Interviewer: How does a nanobody grip a site where hydrophobic helix side chains lie beside a strand whose backbone offers hydrogen bonds? The target is an intracellular sulfur oxidation protein.

Its sequence is: MSTLLLITSAPTSIHAWHALGLAQALKSKNEDFRVFFYQDGVQVANDFQWVPDDQRNLTHEWQKLSIRLPVCVSAALARGITDAENASRHQLSHHNLANNFELVGLGELADAVQSASRLLQF

The starting nanobody is: EVQLVESGGGVVQPGGSLRLSCAASGFTSNALIMYWYRQAAGIERELIASILEDGFAKYVDSVKGRFTISRDNSENTMYLQMNSLRAEDTGLYYCAAGYLGTLVDLRNGSGLYWGQGTLVTVSS

Folding the sequences together gives this model.
């Protein structure tokens, strides 16, 4: 009885914010769930994304949940988001992955889909 | 309108092979995840394989090593190559795909778009 929240919408999309809202509700009810950031959803993990001080920052809201935040490594790299290890491996000049987000392979998403009872795409 | 159409079912002897196809249309973009389910007589539908847009695939143990799922995103078509077929593989095979914002029960496929099914019969 596990739910997978598959987040493919960029942080500018209302769908990305709906995903956060559902994750917050599931955590508050102590429900078994996982998240995975794919396609444009990986943009949430960009530590260089600026948000005005008087507006909510979706990246920070995810960080507050204290849950595992897996991000597709190939989608992230294609969109200019990397950690130190992948920057070194691919000879990139910097790294910008926000804290608590993890770059992982798509095999982990495939495993999550196979093991989940329920799925919702954002 | 989203439509999924299976083809390729038929009668085959044990140990034989079949290749199923699923043509998808009406999605605004490629379906992110596509699935094969099967239903034997008297049994609930079961998920047997899934494939991500990029080609990563997973299988249940009963078909692992014998079946191969693949997809052609330029044609929005998914395939299931079935080898070393057994009598227990007899059943109705469905392709399925999801869309944004709908809760899917992956165990039985509730909430997915479904094809009509294609019948596979493995007869001794």
């Amino acid at each position: 009885m596990s739910t997978l929240l598959l987040i493919t919408s960029a942080p500018t999309s209302i769908h990305a914010w709906h995903a956060l809202g559902l994750a917050q509700a599931l955590k508050s009810k102590n429900e078994d769930f996982r998240v995975f950031f794919y396609q444009d959803g990986v943009q949430v993990a960009n530590d260089f994304q600026w948000v005005p001080d008087d507006q909510r920052n979706l990246t920070h809201e995810w960080q507050k949940l204290s849950i595992r935040l897996p991000v597709c490594v190939s989608a992230a790299l294609a969109r200019g988001i990397t950690d130190a290890e992948n920057a070194s491996r691919h000879q990139l000049s910097h790294h910008n992955l926000a804290n608590n987000f993890e770059l992982v392979g798509l095999g982990e998403l495939a495993d999550a889909v196979q093991s989940a009872s329920r799925l919702l795409q954002f | 309108e989203v439509q999924l159409v299976e083809s390729g079912g038929g009668v085959v002897q044990p140990g034989g092979s079949l290749r199923l196809s699923c043509a998808a249309s009406g999605f605004t973009s490629n379906a992110l995840i596509m699935y094969w389910y099967r239903q034997a007589a008297g049994i609930e539908r079961e998920l047997i394989a899934s494939i991500l847009e990029d080609g990563f695939a997973k299988y249940v143990d009963s078909v692992k090593g014998r079946f191969t799922i693949s997809r052609d995103n330029s044609e929005n078509t998914m395939y299931l190559q079935m080898n070393s077929l057994r009598a227990e593989d007899t059943g109705l095979y469905y392709c399925a795909a999801g869309y944004l914002g709908t809760l899917v029960d992956l165990r039985n496929g509730s909430g997915l778009y479904w094809g009509q099914g294609t019948l596979v019969t493995v007869s001794s």

Designer: It has to serve both kinds of chemistry. The binder's CDR3 loop pairs, backbone to backbone, with target S117, L119 and Q121. CDR2 covers the target helix from L106 to Q114, and CDR1 reaches toward target L6 and Y38. Numbering is sequential along each chain and follows no antibody scheme. Every structure and change in binding here is a computational prediction, unconfirmed by measurement.

Interviewer: The first candidate carries V104F. What does that valine do?

Designer: It sits in CDR3, sharing a backbone hydrogen bond with target L119. With phenylalanine, predicted affinity falls sharply, so valine stays. No reliable bound arrangement emerges; perhaps the ring is too bulky for the paired strands.

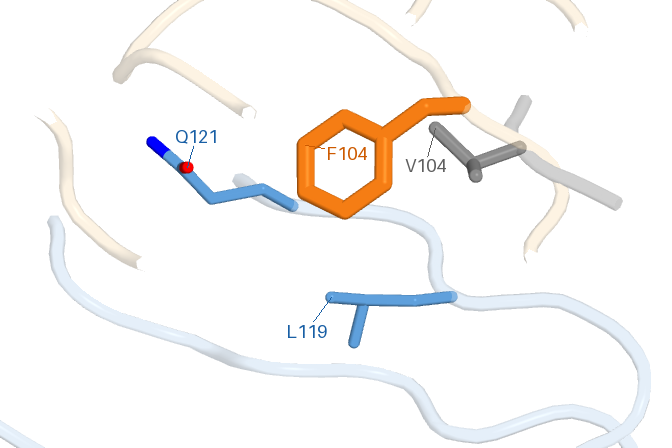
V104F is shown with the old side chain gray, the new one orange, and target L119 and Q121 blue. Throughout, dashed lines are the polar contacts of just the one model drawn; the text goes by what most predictions agree on, which may be fewer bonds.

Interviewer: What about Y99G, also in CDR3?

Designer: The tyrosine has no steady contact with the target. Predicted affinity rises without it, making this the best design so far. Glycine only grazes target Q121, so contacts don't explain the gain. Removing the ring may let the loop settle more easily.

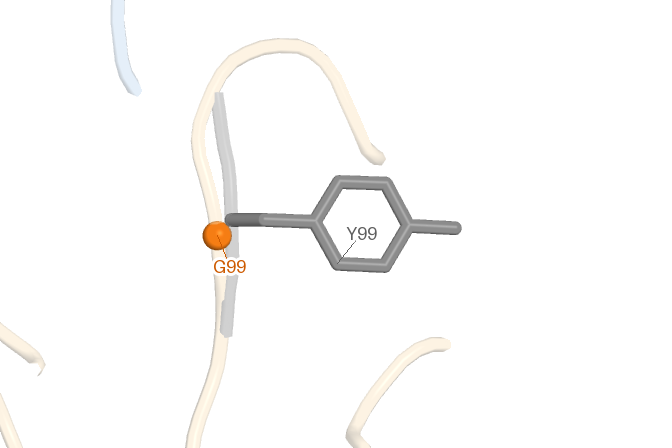
Y99G is shown with no target residue near enough to draw.

Interviewer: With Y99G carried forward, how does F56Y fare?

Designer: In CDR2, the phenylalanine lies against target L106, G107 and A110. Predicted affinity is about unchanged, and the mutation is left out. Tyrosine meets the same residues, suggesting that its hydroxyl adds little.

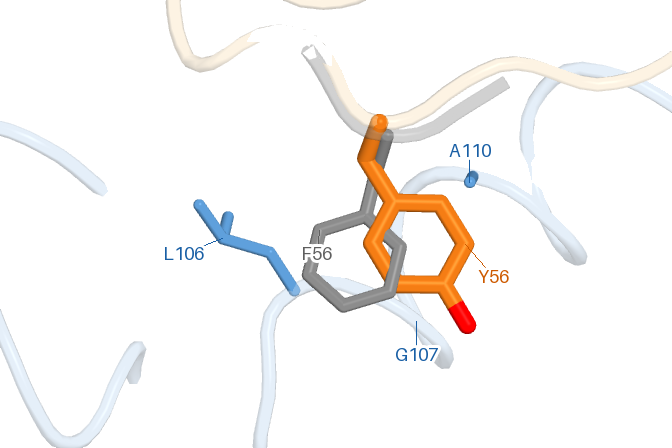
F56Y appears beside target L106, G107 and A110.

Interviewer: And L106W, at the binder's own L106?

Designer: That CDR3 leucine nestles against target V113, A116 and L119, while its backbone bonds to that of target S117. The candidate is a far poorer predicted binder and is dropped. It cannot be placed on the target with confidence, plausibly because the indole overfills the space leucine occupies.

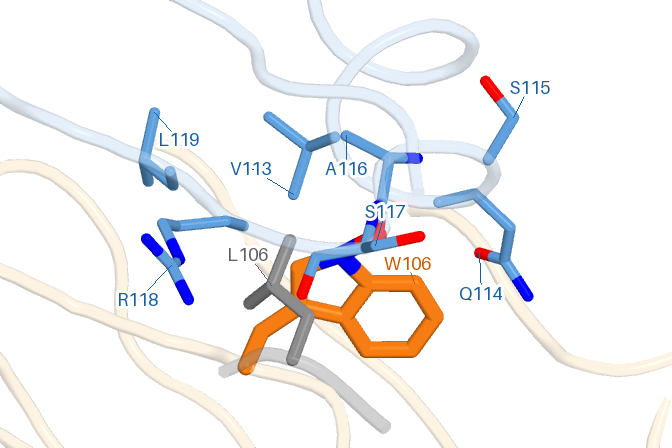
Binder L106W is shown with the target stretch from V113 to L119.

Interviewer: What happens with L32T in CDR1?

Designer: The leucine contacts target L6, Y38 and Q121. Predicted affinity increases, so the best design so far now carries L32T and Y99G. Threonine rests against target Y38 and Q39 and hydrogen-bonds to Q39 and Q121. Binder I33 also gains contact with target L6, and binder D54 with target Y38, while binder R107 leaves target S117. A small hydroxyl-bearing side chain probably suits the glutamine amides better than a hydrocarbon does.

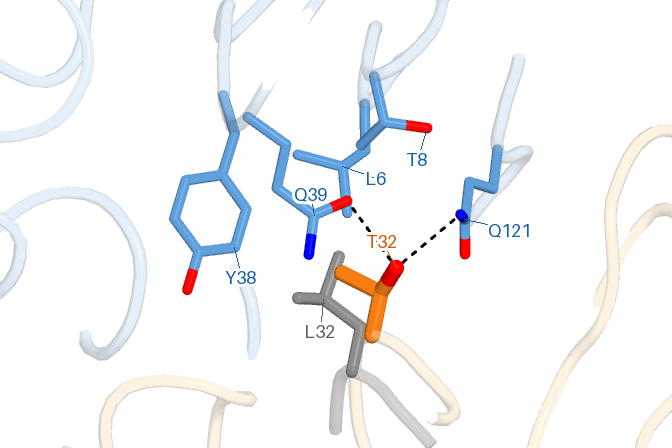
L32T is shown among target L6, T8, Y38, Q39 and Q121.

Interviewer: How does F56Y behave on that background?

Designer: Here the phenylalanine touches target L106 and G107. The candidate is again about level by the score, so F56 remains. Tyrosine also reaches target A110, apparently to little effect.

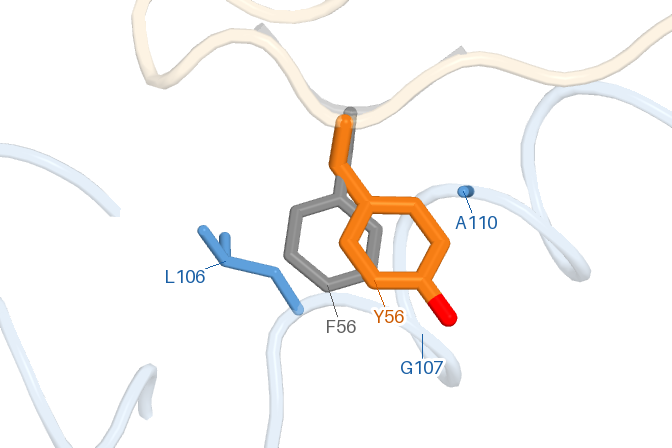
F56Y is drawn with target L106, G107 and A110.

Interviewer: What does V104E do?

Designer: The valine now leans on target L119 as well as bonding to its backbone. Predicted affinity decreases steeply with glutamate, which is discarded. The modelled complex is too uncertain to read, but putting a charge beside that leucine is likely to be costly.

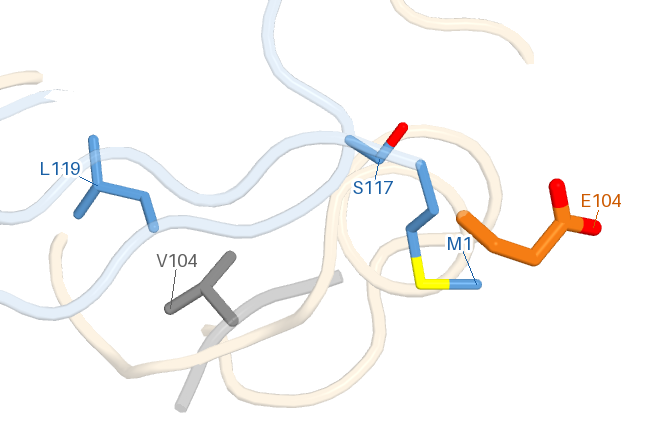
V104E is overlaid on the earlier design's pose, with target M1, S117 and L119.

Interviewer: And its neighbor, with L103M?

Designer: This CDR3 leucine lies across target R118 and L120. Predicted affinity holds roughly steady, and leucine is retained. Methionine keeps both contacts and adds target T3, while binder V104 loses its packing against target L119. Those changes may offset each other.

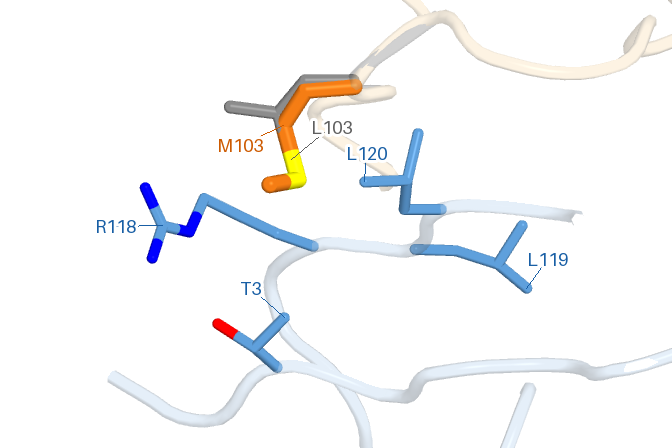
L103M appears with target T3, R118, L119 and L120.

Interviewer: How about L52I in CDR2?

Designer: The leucine sits on the target helix, against L106, L109 and A110. Isoleucine gives a comparable predicted binder and isn't adopted. It keeps those partners and adds target Y38, but binder T32 loses packing with target Q39, as does binder D54 with target Y38. This looks like an even trade.

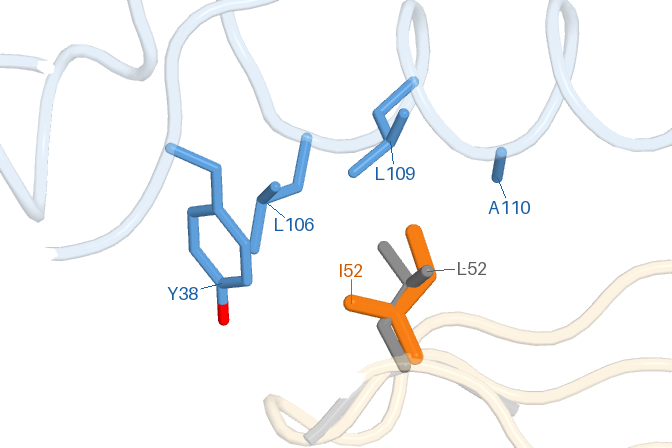
L52I is shown against target Y38, L106, L109 and A110.

Interviewer: What comes of V104I?

Designer: Valine supplies the backbone bond and side-chain contact with target L119. Predicted affinity hardly moves, so valine stays. Isoleucine preserves both interactions, and binder L106 picks up target V113. Both side chains are hydrophobic and beta-branched, which suits a strand and may explain the tolerance.

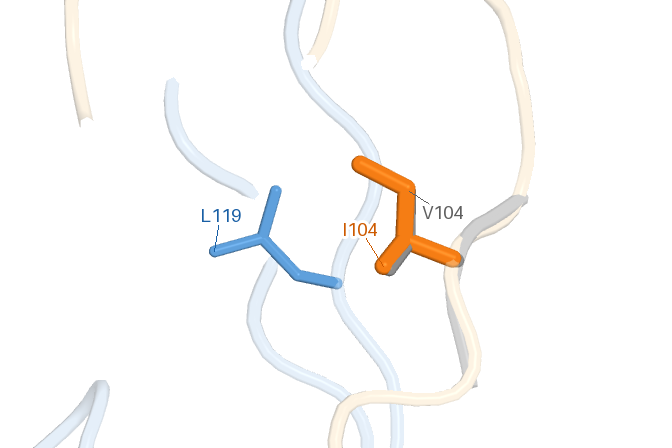
V104I is drawn beside target L119.

Interviewer: What is the effect of L103D?

Designer: It replaces the leucine spanning target R118 and L120 with an acid. The candidate is neither superior nor inferior by the score and is set aside. Aspartate forms a salt bridge with target R118 and still touches L120. Among other shifts, binder T102 gains a backbone bond to target Q121, while binder L100 and V104 lose packing with target Q121 and L119, respectively. The salt bridge may merely repay what is lost.

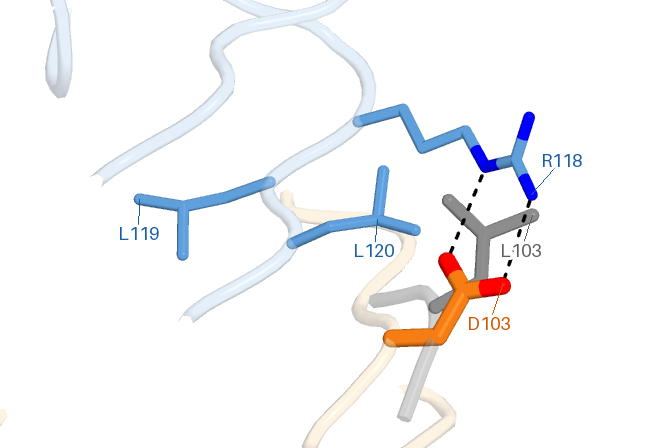
L103D is shown with target R118, L119 and L120.

Interviewer: And D105H, further along CDR3?

Designer: The aspartate only brushes target S117. Predicted affinity stays much the same, and the mutation isn't kept. Histidine rests against target R118, while contact with target A110 passes from binder L52 to F56. Neither side chain at this position seems to contribute much.

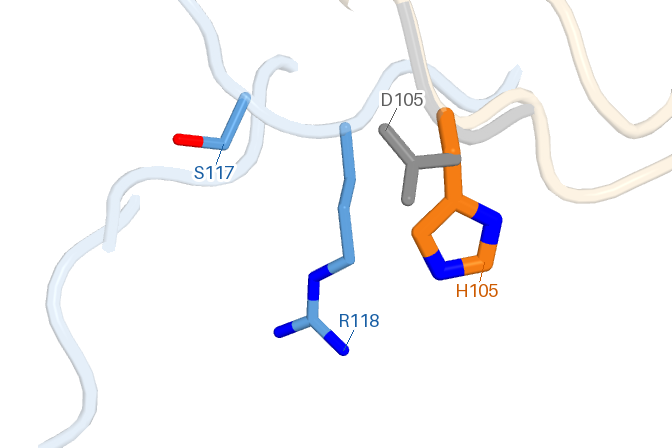
D105H appears near target S117 and R118.

Interviewer: How does L52M compare with the best design so far?

Designer: Leucine there contacts target L106, L109 and A110. The methionine candidate is inferior by the score, so leucine remains. Methionine loses target L106; binder I33 also loses target V113, and binder K58 its packing with target D111, despite gains elsewhere. A flexible, unbranched chain probably fits this helix surface less snugly.

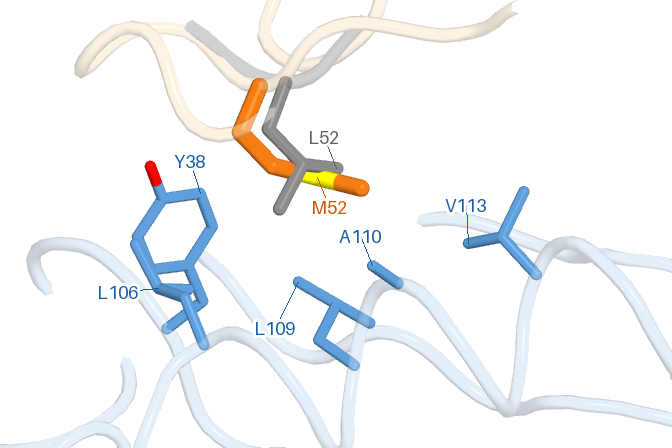
L52M is shown with target Y38, L106, L109, A110 and V113.

Interviewer: What about G101D?

Designer: This CDR3 glycine shares a backbone hydrogen bond with target Q121. Predicted affinity is essentially unchanged, so glycine stays. Aspartate preserves that bond, and both touches and hydrogen-bonds to target H15. The cost of stripping water from the carboxylate may cancel the benefit.

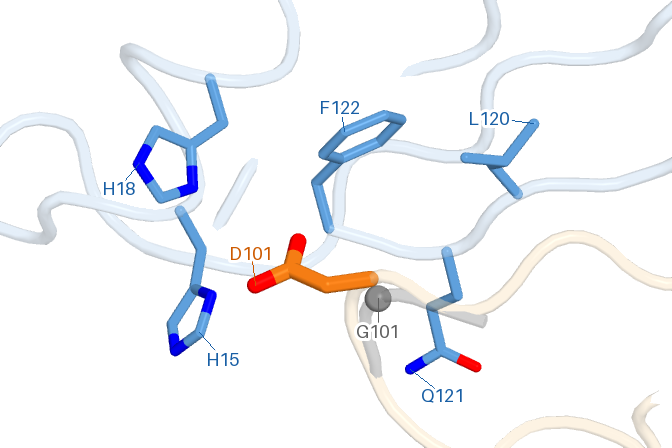
G101D is drawn with target H15, H18, L120, Q121 and F122.

Interviewer: Where does V104Y lead?

Designer: It replaces the valine that touches and backbone-bonds to target L119. Predicted affinity falls a long way, and the candidate is dropped. Tyrosine retains both interactions in the model, with only small shifts elsewhere, so contacts don't account for the loss. As with phenylalanine, a large ring may strain the fit.

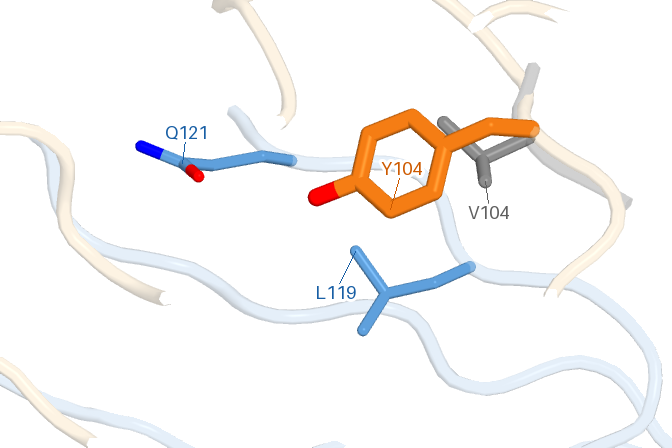
V104Y appears beside target L119 and Q121.

Interviewer: And L52W?

Designer: Again the leucine starts against target L106, L109 and A110. Tryptophan makes a much poorer predicted binder and is rejected. It keeps those contacts and adds target Y38 and V113, but binder I33 loses target L6, and binder D54 loses packing with target Y38 and L106. The indole seems to win its contacts by crowding out its neighbors.

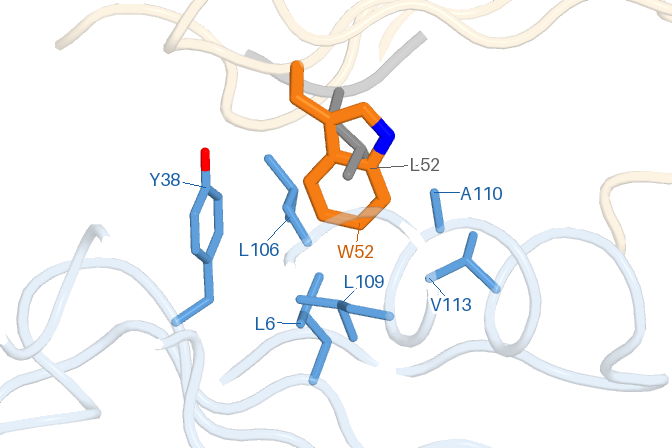
L52W is shown among target L6, Y38, L106, L109, A110 and V113.

Interviewer: What does T102V change?

Designer: This CDR3 threonine makes only glancing contact with target L119 and L120. The two designs are about equal by the score, and threonine stays. Valine is just as peripheral, suggesting that the hydroxyl matters little here.

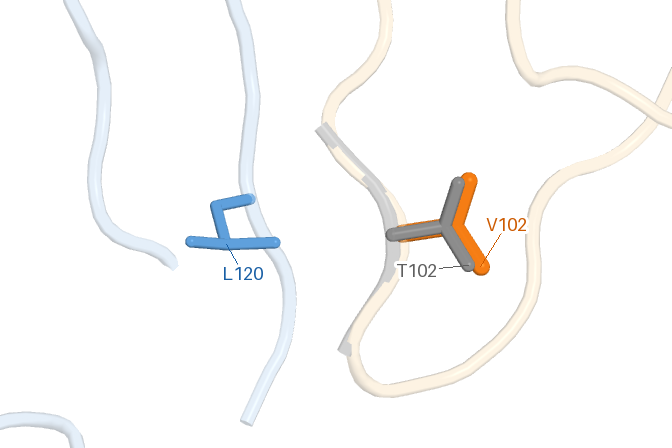
T102V is drawn with target L120.

Interviewer: How does the binder respond to L106N?

Designer: In the best design so far, this leucine touches target A116 and L119 and backbone-bonds to S117. Predicted affinity decreases, so leucine is kept. Asparagine retains that bond and adds hydrogen bonds to the backbone of target V113 and A116. However, the leucine's packing disappears, as does that of binder V104 against target L119. The polar bonds apparently cannot replace the hydrophobic fit.

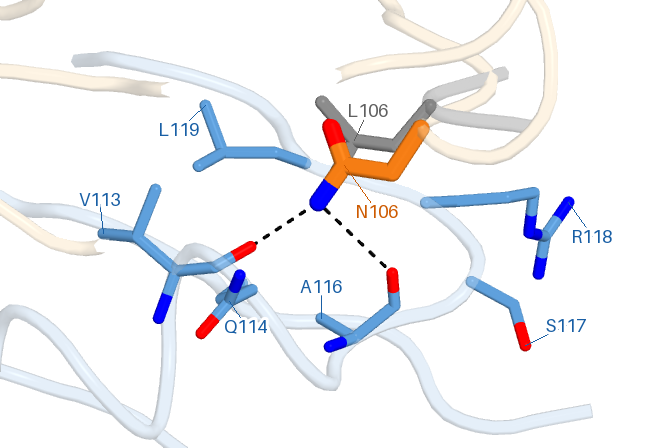
Binder L106N is shown with target V113, Q114, A116, S117, R118 and L119.

Interviewer: Which design is best overall?

Designer: The one combining Y99G and L32T. It is a far better predicted binder than the starting nanobody, and its interface is modelled with confidence.

Its sequence is: EVQLVESGGGVVQPGGSLRLSCAASGFTSNATIMYWYRQAAGIERELIASILEDGFAKYVDSVKGRFTISRDNSENTMYLQMNSLRAEDTGLYYCAAGGLGTLVDLRNGSGLYWGQGTLVTVSS

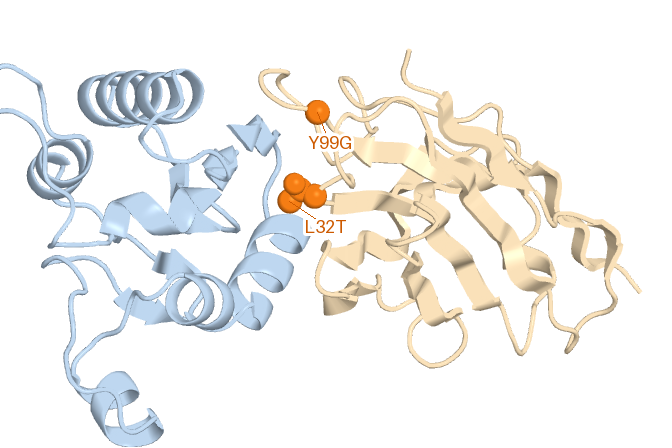
The final complex shows the target in pale blue, the binder in pale orange, and the side chains that differ from the start as orange spheres.

Interviewer: So what does this target want from a binder?

Designer: The predictions favor a CDR3 that pairs with the target's backbone, joining binder G101, V104 and L106 to target Q121, L119 and S117. Binder position 104 does best with a compact, branched hydrophobe, valine or isoleucine, and 106 with leucine. Glycine is preferred to tyrosine at 99, possibly for the loop's shape.

Against the target helix, the models favor leucine or isoleucine at binder position 52 and accept phenylalanine or tyrosine at 56, while binder K58 forms a salt bridge with target D111. Near target Q39 and Q121, they favor a small hydrogen-bonding side chain, threonine, at binder position 32. Binder positions 101, 102, 103 and 105 tolerate the mutations tried, without a clear gain.

The predictions argue against aromatic rings or glutamate at binder position 104, tryptophan or asparagine at 106, and methionine or tryptophan at 52. At those positions, a hydrophobic side chain of fitting size and shape appears to matter more than added contacts.